# A helical minibinder against a conserved domain protein

A phenylalanine on a short loop, with a glutamate beside it, marked the site on this target, which is known as conserved domain protein and may be shown here as a single domain. The starting binder, 91 residues long, met it with its first and third helices. No experiments were involved; every structure and every effect on binding was a computational prediction.

Target sequence: MNLNELRDRAYKTACEHGWHEEEYSNEHYLCLVISELMEALEADRKRMHAFRNPFEDFISRFTKDPEHAYKVAFDEYIKDTVEDELADAVIRLLDWHGVYGIQLDGSCLEYEVIEEYSRIYKDKTFTESVFNIVASVISFEIQVAFLKIFGLAMHLGIDIHWHIEKKMRYNELRSYKHGNKKY

Starting binder: MRRRERRRREIRELIKLADAFKTLVKKEIRLLSRQGDAPGLRRVAEGIKEIARQRLKNFSNPAERAIIRVFVSSLLLLIKRALEEIRRRRR

Backbone model:
């Protein structure tokens, strides 16, 4: 996975949908990351999990309007799940990097390093795990925050790369400013 | 699987060492920031970049290189923020 390519894609999509028309602080963007992590926590409380196979089956069967089918399948099987919200937090972090033009080194997401970070969750609840990640975001330990999110996904058996890709595609298909949100 | 266990231990130890060094440098960054010492912050940033260049020059292990880059990125971001804060206070 090339983080700089994902960052550029996330930032481009956000700009095309109007999200960077205002100048906002670092805290603003990082608070949006935290918001997605809280949504992941809420999804866990509600036991909301993604259904990858039904999603893929749906889009394979309804090919006449593939963009519409994708949005419908995503809304039904992926949206607002633990998996989706963790992916969304990563996308928000990538977007923040795009605003500041910070170069990301894809080598920071090496499997063996992520594996080591996945071990921090061994004896933690989901809420304690999210709290640990939020602490890194608040402290501006952003590369560690990436590693911690990818580590949590690994700990939970989530294919977060798949979810990031699917969410980015979903965002590309959505309307300007995603349902008339202020930000 | 003794080689894999040794490698995991080496990665863990490097992360711990990097975290310890980061803690020391963070104290210096915070002190310089409170003093409004922008030139001092720039000198620390250049020192960190030089240390990283030297370490990465000799490492071929992707995981070790990743750890060094995470450490460097963390400190450079903190310095960038400190410099921006000093500029903001001077306006």
């Amino acid at each position: 996975m090339n983080l700089n390519e994902l960052r550029d894609r996330a930032y481009k999509t956000a700009c095309e949908h109007g999200w960077h028309e205002e100048e906002y602080s670092n805290e603003h963007y990082l608070c949006l990351v935290i918001s997605e992590l809280m949504e992941a926590l809420e999804a866990d409380r509600k036991r909301m999990h993604a259904f990858r196979n039904p999603f893929e089956d749906f889009i394979s069967r309804f090919t006449k309007d593939p963009e519409h089918a994708y949005k419908v399948a995503f809304d039904e099987y992926i949206k607002d799940t633990v998996e989706d919200e963790l992916a969304d937090a990563v996308i928000r972090l990538l977007d923040w990097h795009g605003v500041y033009g910070i170069q990301l080194d894809g080598s920071c997401l090496e499997y063996e390093v992520i594996e080591e970070y996945s071990r921090i969750y061994k004896d933690k609840t989901f809420t304690e795990s999210v709290f640990n990640i939020v602490a890194s975001v608040i402290s501006f330990e952003i590369q560690v925050a990436f590693l911690k999110i990818f580590g949590l996904a690994m700990h939970l058996g989530i294919d977060i790369h798949w979810h990031i890709e699917k969410k980015m595609r979903y965002n590309e298909l959505r309307s300007y400013k995603h349902g008339n949100k202020k930000y | 699987m003794r080689r894999r266990e040794r490698r995991r231990r080496e990665i863990r130890e490097l992360i711990k060492l990097a975290d310890a060094f980061k803690t020391l440098v963070k104290k210096e960054i915070r002190l310089l920031s409170r003093q409004g010492d922008a030139p001092g912050l720039r000198r620390v940033a250049e020192g960190i970049k030089e240390i990283a260049r030297q370490r990465l020059k000799n490492f071929s292990n992707p995981a070790e290189r990743a750890i060094i880059r995470v450490f460097v990125s963390s400190l450079l971001l903190l310095i960038k923020r400190a410099l921006e804060e000093i500029r903001r206070r001077r306006r």

Each mutant was compared with the parent, the best design up to that point. All substitutions were in the binder.

## Target Glu112 and the Phe140 patch

The first mutant had methionine in place of Arg7, leucine in place of Ile67 and proline in place of Leu77. Arg7 had formed a salt bridge with target Glu112, Ile67 had touched Val113, and Leu77 had rested on Trp96, Phe140 and Ile142. It seemed that the set left predicted affinity far lower, and it was dropped. No reliable binding arrangement emerged. Proline may have disrupted the third helix, but its effect could not be separated from the others.

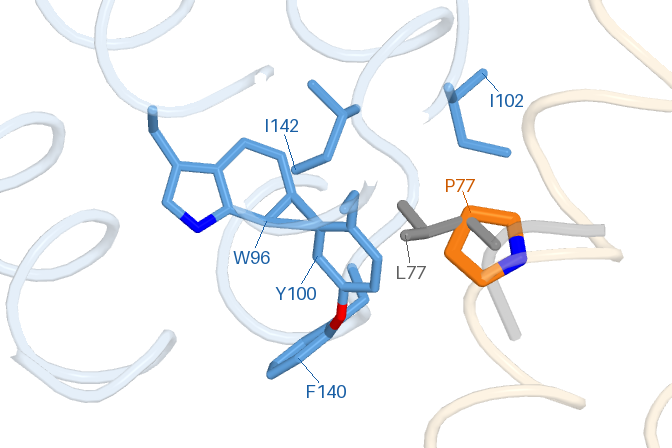
Proline in place of Leu77 near target Trp96, Phe140 and Ile142, with the old side chain gray, the new one orange and target residues blue. In every panel, a dashed line is a polar contact in that particular model; the description keeps to bonds found in a majority of the models.

Next came aspartate in place of Arg81, which had lain against target Phe140. There was reason to expect weaker binding, so the parent stayed. Asp81 kept that contact and hydrogen-bonded to target Asn26, but its negative charge probably sat poorly near target Glu27.

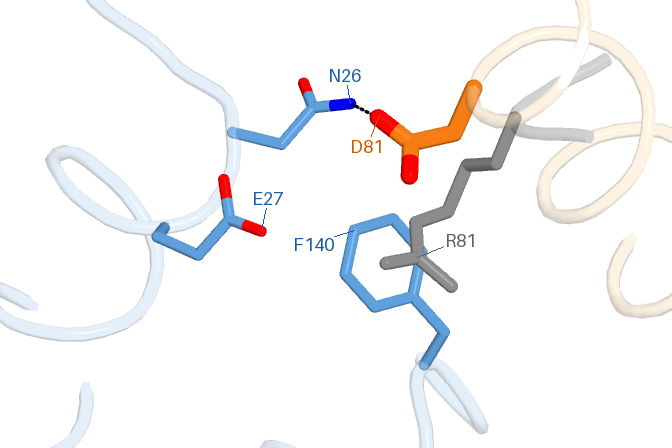
Aspartate in place of Arg81, with target Asn26, Glu27 and Phe140.

Methionine in place of Arg7, the partner of target Glu112, was then tried alone. The modelled binder held the target much less firmly, and the substitution was discarded. Met7 found no lasting contact. Methionine is long but uncharged, which suggested that the salt bridge anchored the first helix.

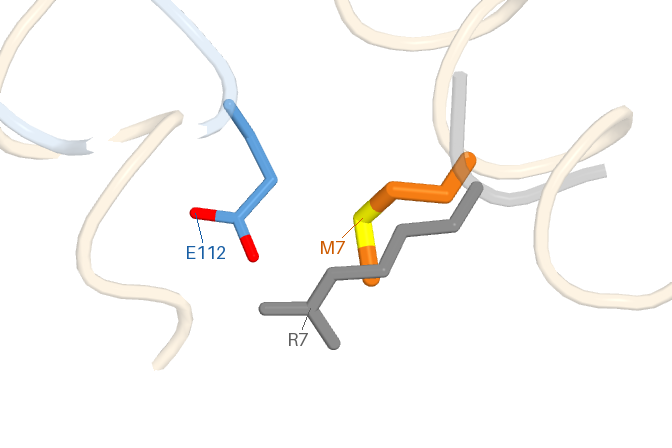
Methionine in place of Arg7, with target Glu112.

## Target Glu110, Tyr100 and Asn26

Arginine in place of Pro62, arginine in place of Lys80 and histidine in place of Arg81 came together. The old residues had met target Glu110, the Tyr100 backbone and Phe140, respectively. Were the binder to take on all three, the predicted result would be a large improvement in binding, and this mutant became the parent. Arg62 formed a salt bridge with Glu110, and Arg80 lay against Tyr100. His81 kept Phe140 while hydrogen-bonding to target Asn26 and Glu27, although binder Arg69 lost its salt bridge to Asp105. Better polar pairing at both ends of the helix was a plausible cause, with no single substitution isolated.

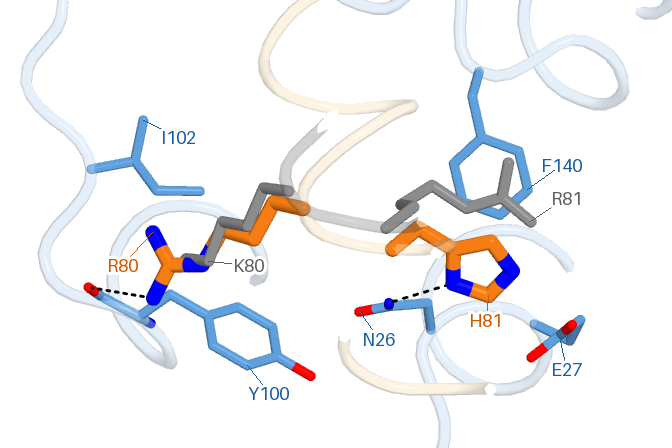
Histidine in place of Arg81 and arginine in place of Lys80, with target Asn26, Glu27, Tyr100 and Phe140.

The following mutant carried valine in place of Ile67, glutamate in place of His81 and glutamine in place of Glu84. Ile67 had touched target Val113, His81 had met Asn26, Glu27 and Phe140, and Glu84 had hydrogen-bonded to Asn26. Against the parent, it likely lost heavily on binding and was set aside. Val67 still reached Val113, but Gln84 had no stable partner and Glu81 lost the bond to Glu27. As with aspartate at 81, repulsion between acids may have contributed.

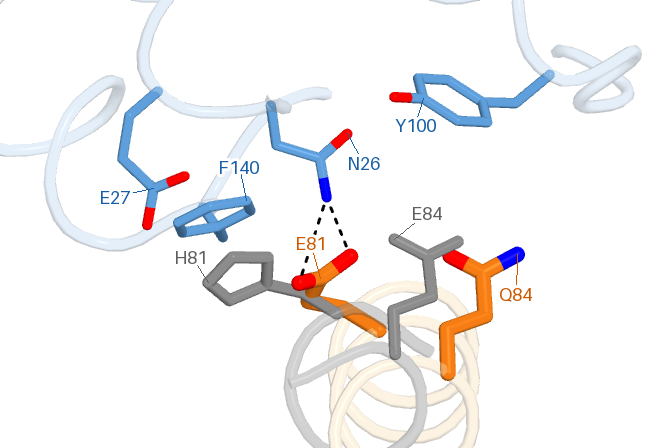
Glutamate in place of His81 and glutamine in place of Glu84, with target Asn26, Glu27 and Phe140.

Isoleucine in place of Arg62, glycine in place of Leu78 and alanine in place of Glu84 altered the partners of target Glu110, Phe140 and Asn26, respectively. The modelled association seemed to deteriorate sharply, and none was kept. Ile62 touched Glu110 without a charge to pair with it, while Gly78 and Ala84 fell out of contact. Any of these losses could have mattered, as could glycine's tendency to loosen helices.

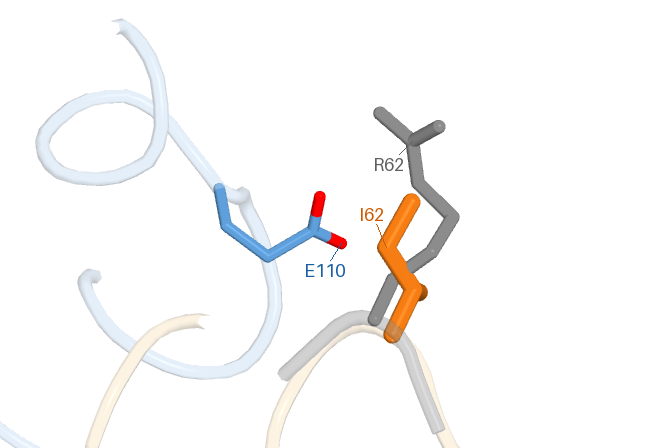
Isoleucine in place of Arg62, with target Glu110.

## The middle of the interface and its flanks

Threonine in place of Ser73 added a methyl group to a residue that had touched target Gln143. This appeared to leave predicted affinity about where it was, so serine stayed. Thr73 also met Gln143, and the extra methyl apparently offered little.

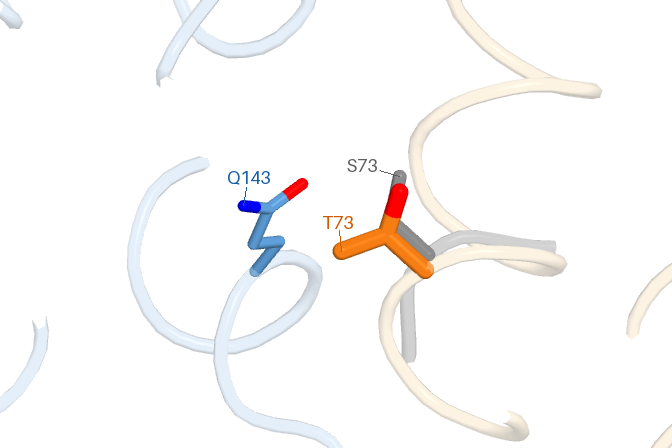
Threonine in place of Ser73, with target Gln143.

Another mutant combined leucine in place of Ile11, leucine in place of Arg62 and alanine in place of Ile67. Ile11 had lain against target Glu112 and Glu116, Arg62 had paired with Glu110, and Ile67 had covered Val113. There was reason to expect much weaker binding, and the parent stood. All three new side chains only grazed those partners, and binder Arg7 no longer packed against Glu112. The grip on this acidic stretch had probably loosened as a whole.

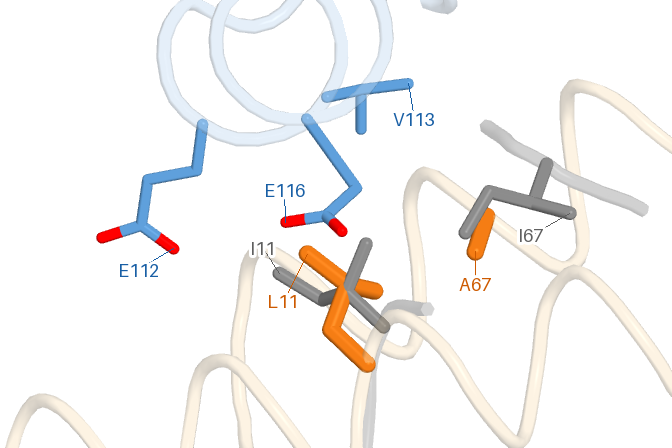
Leucine in place of Ile11 and alanine in place of Ile67, with target Glu112, Val113 and Glu116.

Alanine in place of Lys26, glycine in place of Ser74 and lysine in place of Leu78 followed. Lys26 had paired with target Glu141, Ser74 had touched Glu141 and hydrogen-bonded to the Gln143 backbone, and Leu78 had rested on Phe140. The modelled binder held the target about as firmly, and the set was not adopted. Ala26 and Gly74 made little or no contact, but Lys78 formed a salt bridge with Glu141 and a hydrogen bond to the Ser139 backbone. One lysine may have stood in for the other.

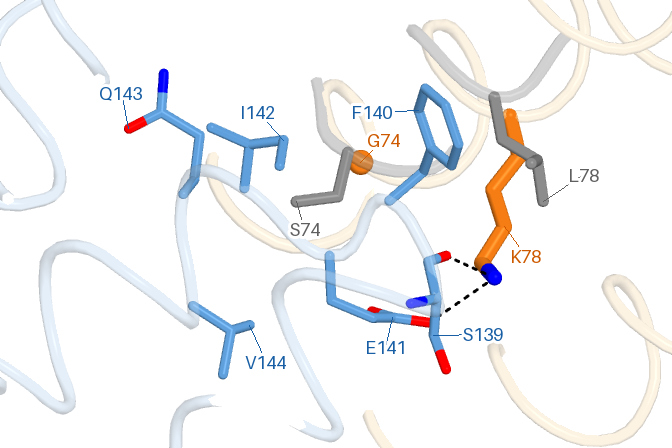
Glycine in place of Ser74 and lysine in place of Leu78, with target residues Ser139 through Val144.

Alanine in place of Lys26, again removing a partner of target Glu141, was then joined by isoleucine in place of Val70 and phenylalanine in place of Leu77. Val70 had sat among target Ser107, Cys108, Gln143, Val144 and Leu147, and Leu77 against Trp96, Ile102 and Ile142. Were the binder to take these on, the predicted result would be essentially no change in binding, so the parent remained. Ile70 kept Ser107, Gln143 and Leu147, while Phe77 met Trp96 and Phe140. Larger nonpolar groups apparently fitted, and binder Lys26 looked dispensable even without a replacement lysine.

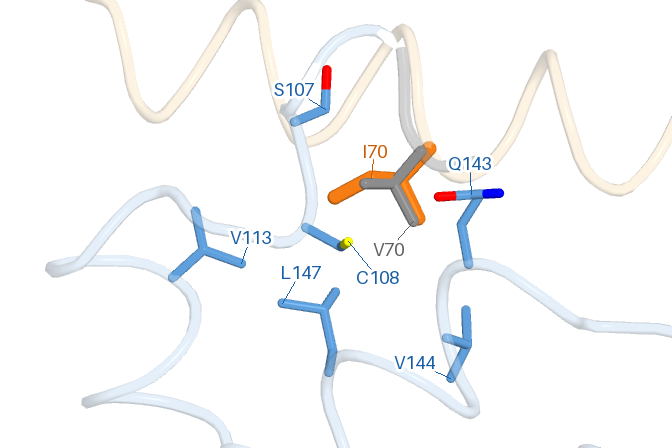
Isoleucine in place of Val70, with target Ser107, Cys108, Gln143, Val144 and Leu147.

## Around target Gln143

Aspartate in place of Ser74 changed the residue that had touched target Glu141 and bonded to the Gln143 backbone. Against the parent, it likely won on binding, and it was carried forward. Asp74 hydrogen-bonded to the backbone of target Ile142, Gln143 and Val144. These residues begin a helix, where backbone NH groups lack their usual partners. The carboxylate probably capped them, outweighing any repulsion from Glu141.

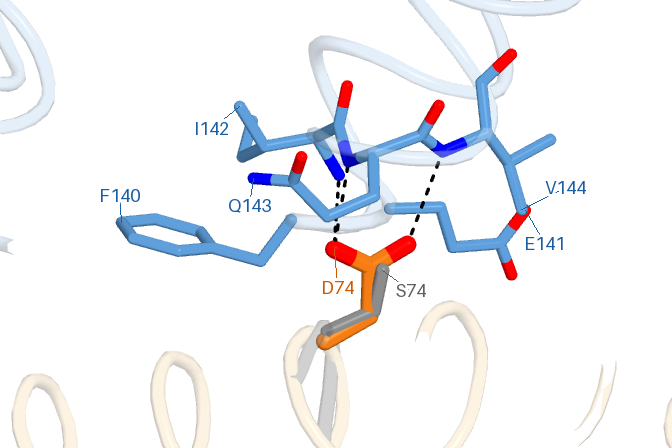
Aspartate in place of Ser74, with target residues Phe140 through Val144.

Alanine in place of Asp74 then removed the group bonded to that backbone. The modelled association seemed to deteriorate, and aspartate was retained. Ala74 touched only target Glu141 and made no hydrogen bonds, which supported the capping explanation.

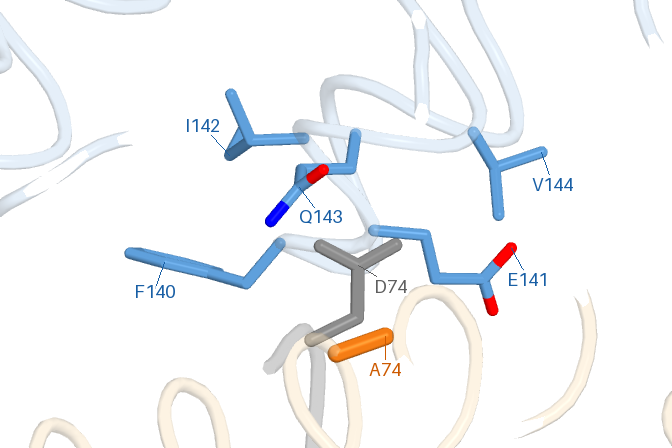
Alanine in place of Asp74, with target residues Phe140 through Val144.

The next mutant had leucine in place of Arg55, threonine in place of Ser73 and lysine in place of Arg88. Arg55, on the second helix, had no regular target contact, Ser73 now only brushed target Gln143, and Arg88 skimmed Ser25 and Glu27. The set appeared to leave predicted affinity roughly unchanged and was not kept. Thr73 packed against Gln143, Leu55 remained out of contact and Lys88 grazed Ser25, so these positions probably contributed little.

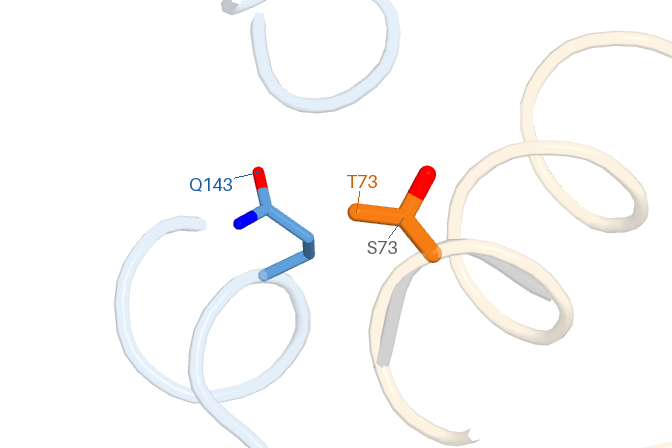
Threonine in place of Ser73, with target Gln143.

Alanine in place of Val70, leucine in place of Asp74 and lysine in place of Arg80 were tried together. Val70 had packed against target Ser107, Gln143, Val144 and Leu147, Asp74 had bonded to the helix start, and Arg80 had engaged Tyr100. There was reason to expect far weaker binding, and the mutant was dropped. Lys80 preserved the Tyr100 contacts, but Ala70 reached only Cys108, and Leu74 touched Glu141 and Val144 without hydrogen bonds. Lost capping and thinner packing probably combined.

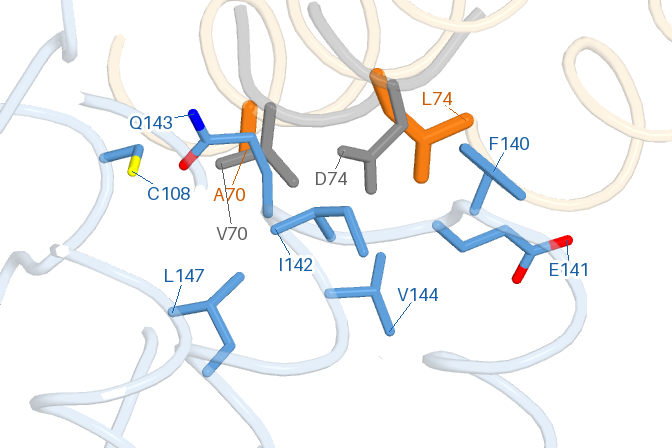
Leucine in place of Asp74 and alanine in place of Val70, with target Cys108, Glu141, Gln143, Val144 and Leu147.

## The target's acidic stretch

Valine in place of Ile11 shortened a side chain that had touched target Glu112 and Glu116. The modelled binder held the target about as firmly, and isoleucine stayed. Val11 kept only Glu116, suggesting that the contact with Glu112 from this position was minor.

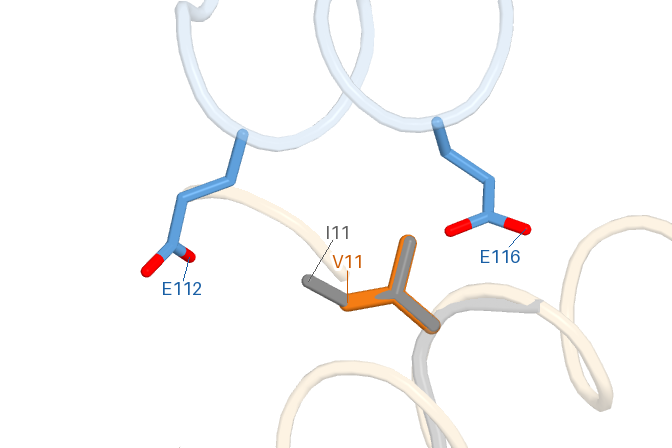
Valine in place of Ile11, with target Glu112 and Glu116.

Arginine in place of Ala66 enlarged a residue that had sat against target Ser107 and Glu110. Were the binder to take it on, the predicted result would be a loss of binding, so alanine was kept. Arg66 touched Glu110 without forming a salt bridge and lost Ser107, while binder Phe71 lost target Val144. The added bulk may have displaced the helix.

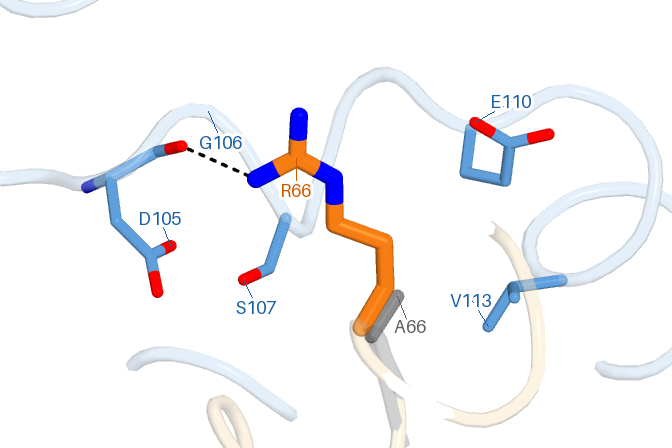
Arginine in place of Ala66, with target Asp105, Ser107, Glu110 and Val113.

## The whole interface

The best design carried arginine in place of Pro62, aspartate in place of Ser74, arginine in place of Lys80 and histidine in place of Arg81. It was predicted to bind far better than the starting binder, with a confidently modelled interface.

Final binder: MRRRERRRREIRELIKLADAFKTLVKKEIRLLSRQGDAPGLRRVAEGIKEIARQRLKNFSNRAERAIIRVFVSDLLLLIRHALEEIRRRRR

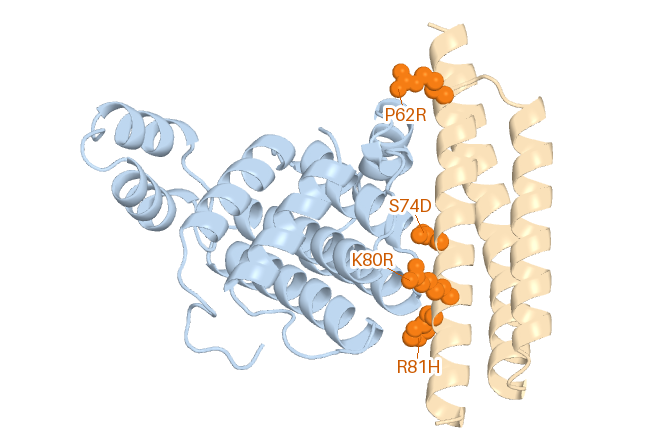
The final complex, with the target pale blue, the binder pale orange and side chains that differ from the start as orange spheres.

The predictions favored arginine at binder position 7 for target Glu112 and aspartate at 74 for the exposed backbone of Ile142 to Val144, each supported by a single substitution. Evidence from combined substitutions also favored arginine at 62 for Glu110, histidine at 81 for Asn26, Glu27 and Phe140, arginine at 80 for Tyr100, and glutamate at 84 for Asn26. Between these polar anchors, the models preferred nonpolar side chains at 67, 70 and 77 and a small one at 66, while 11, 26, 55, 73 and 88 tolerated some change.

The predictions argued against removing the charge at 7, placing an acid at 81, making 74 nonpolar or crowding 66. Less certainly, they disfavored nonpolar residues at 62, smaller ones at 67 and 70, and proline within the third helix.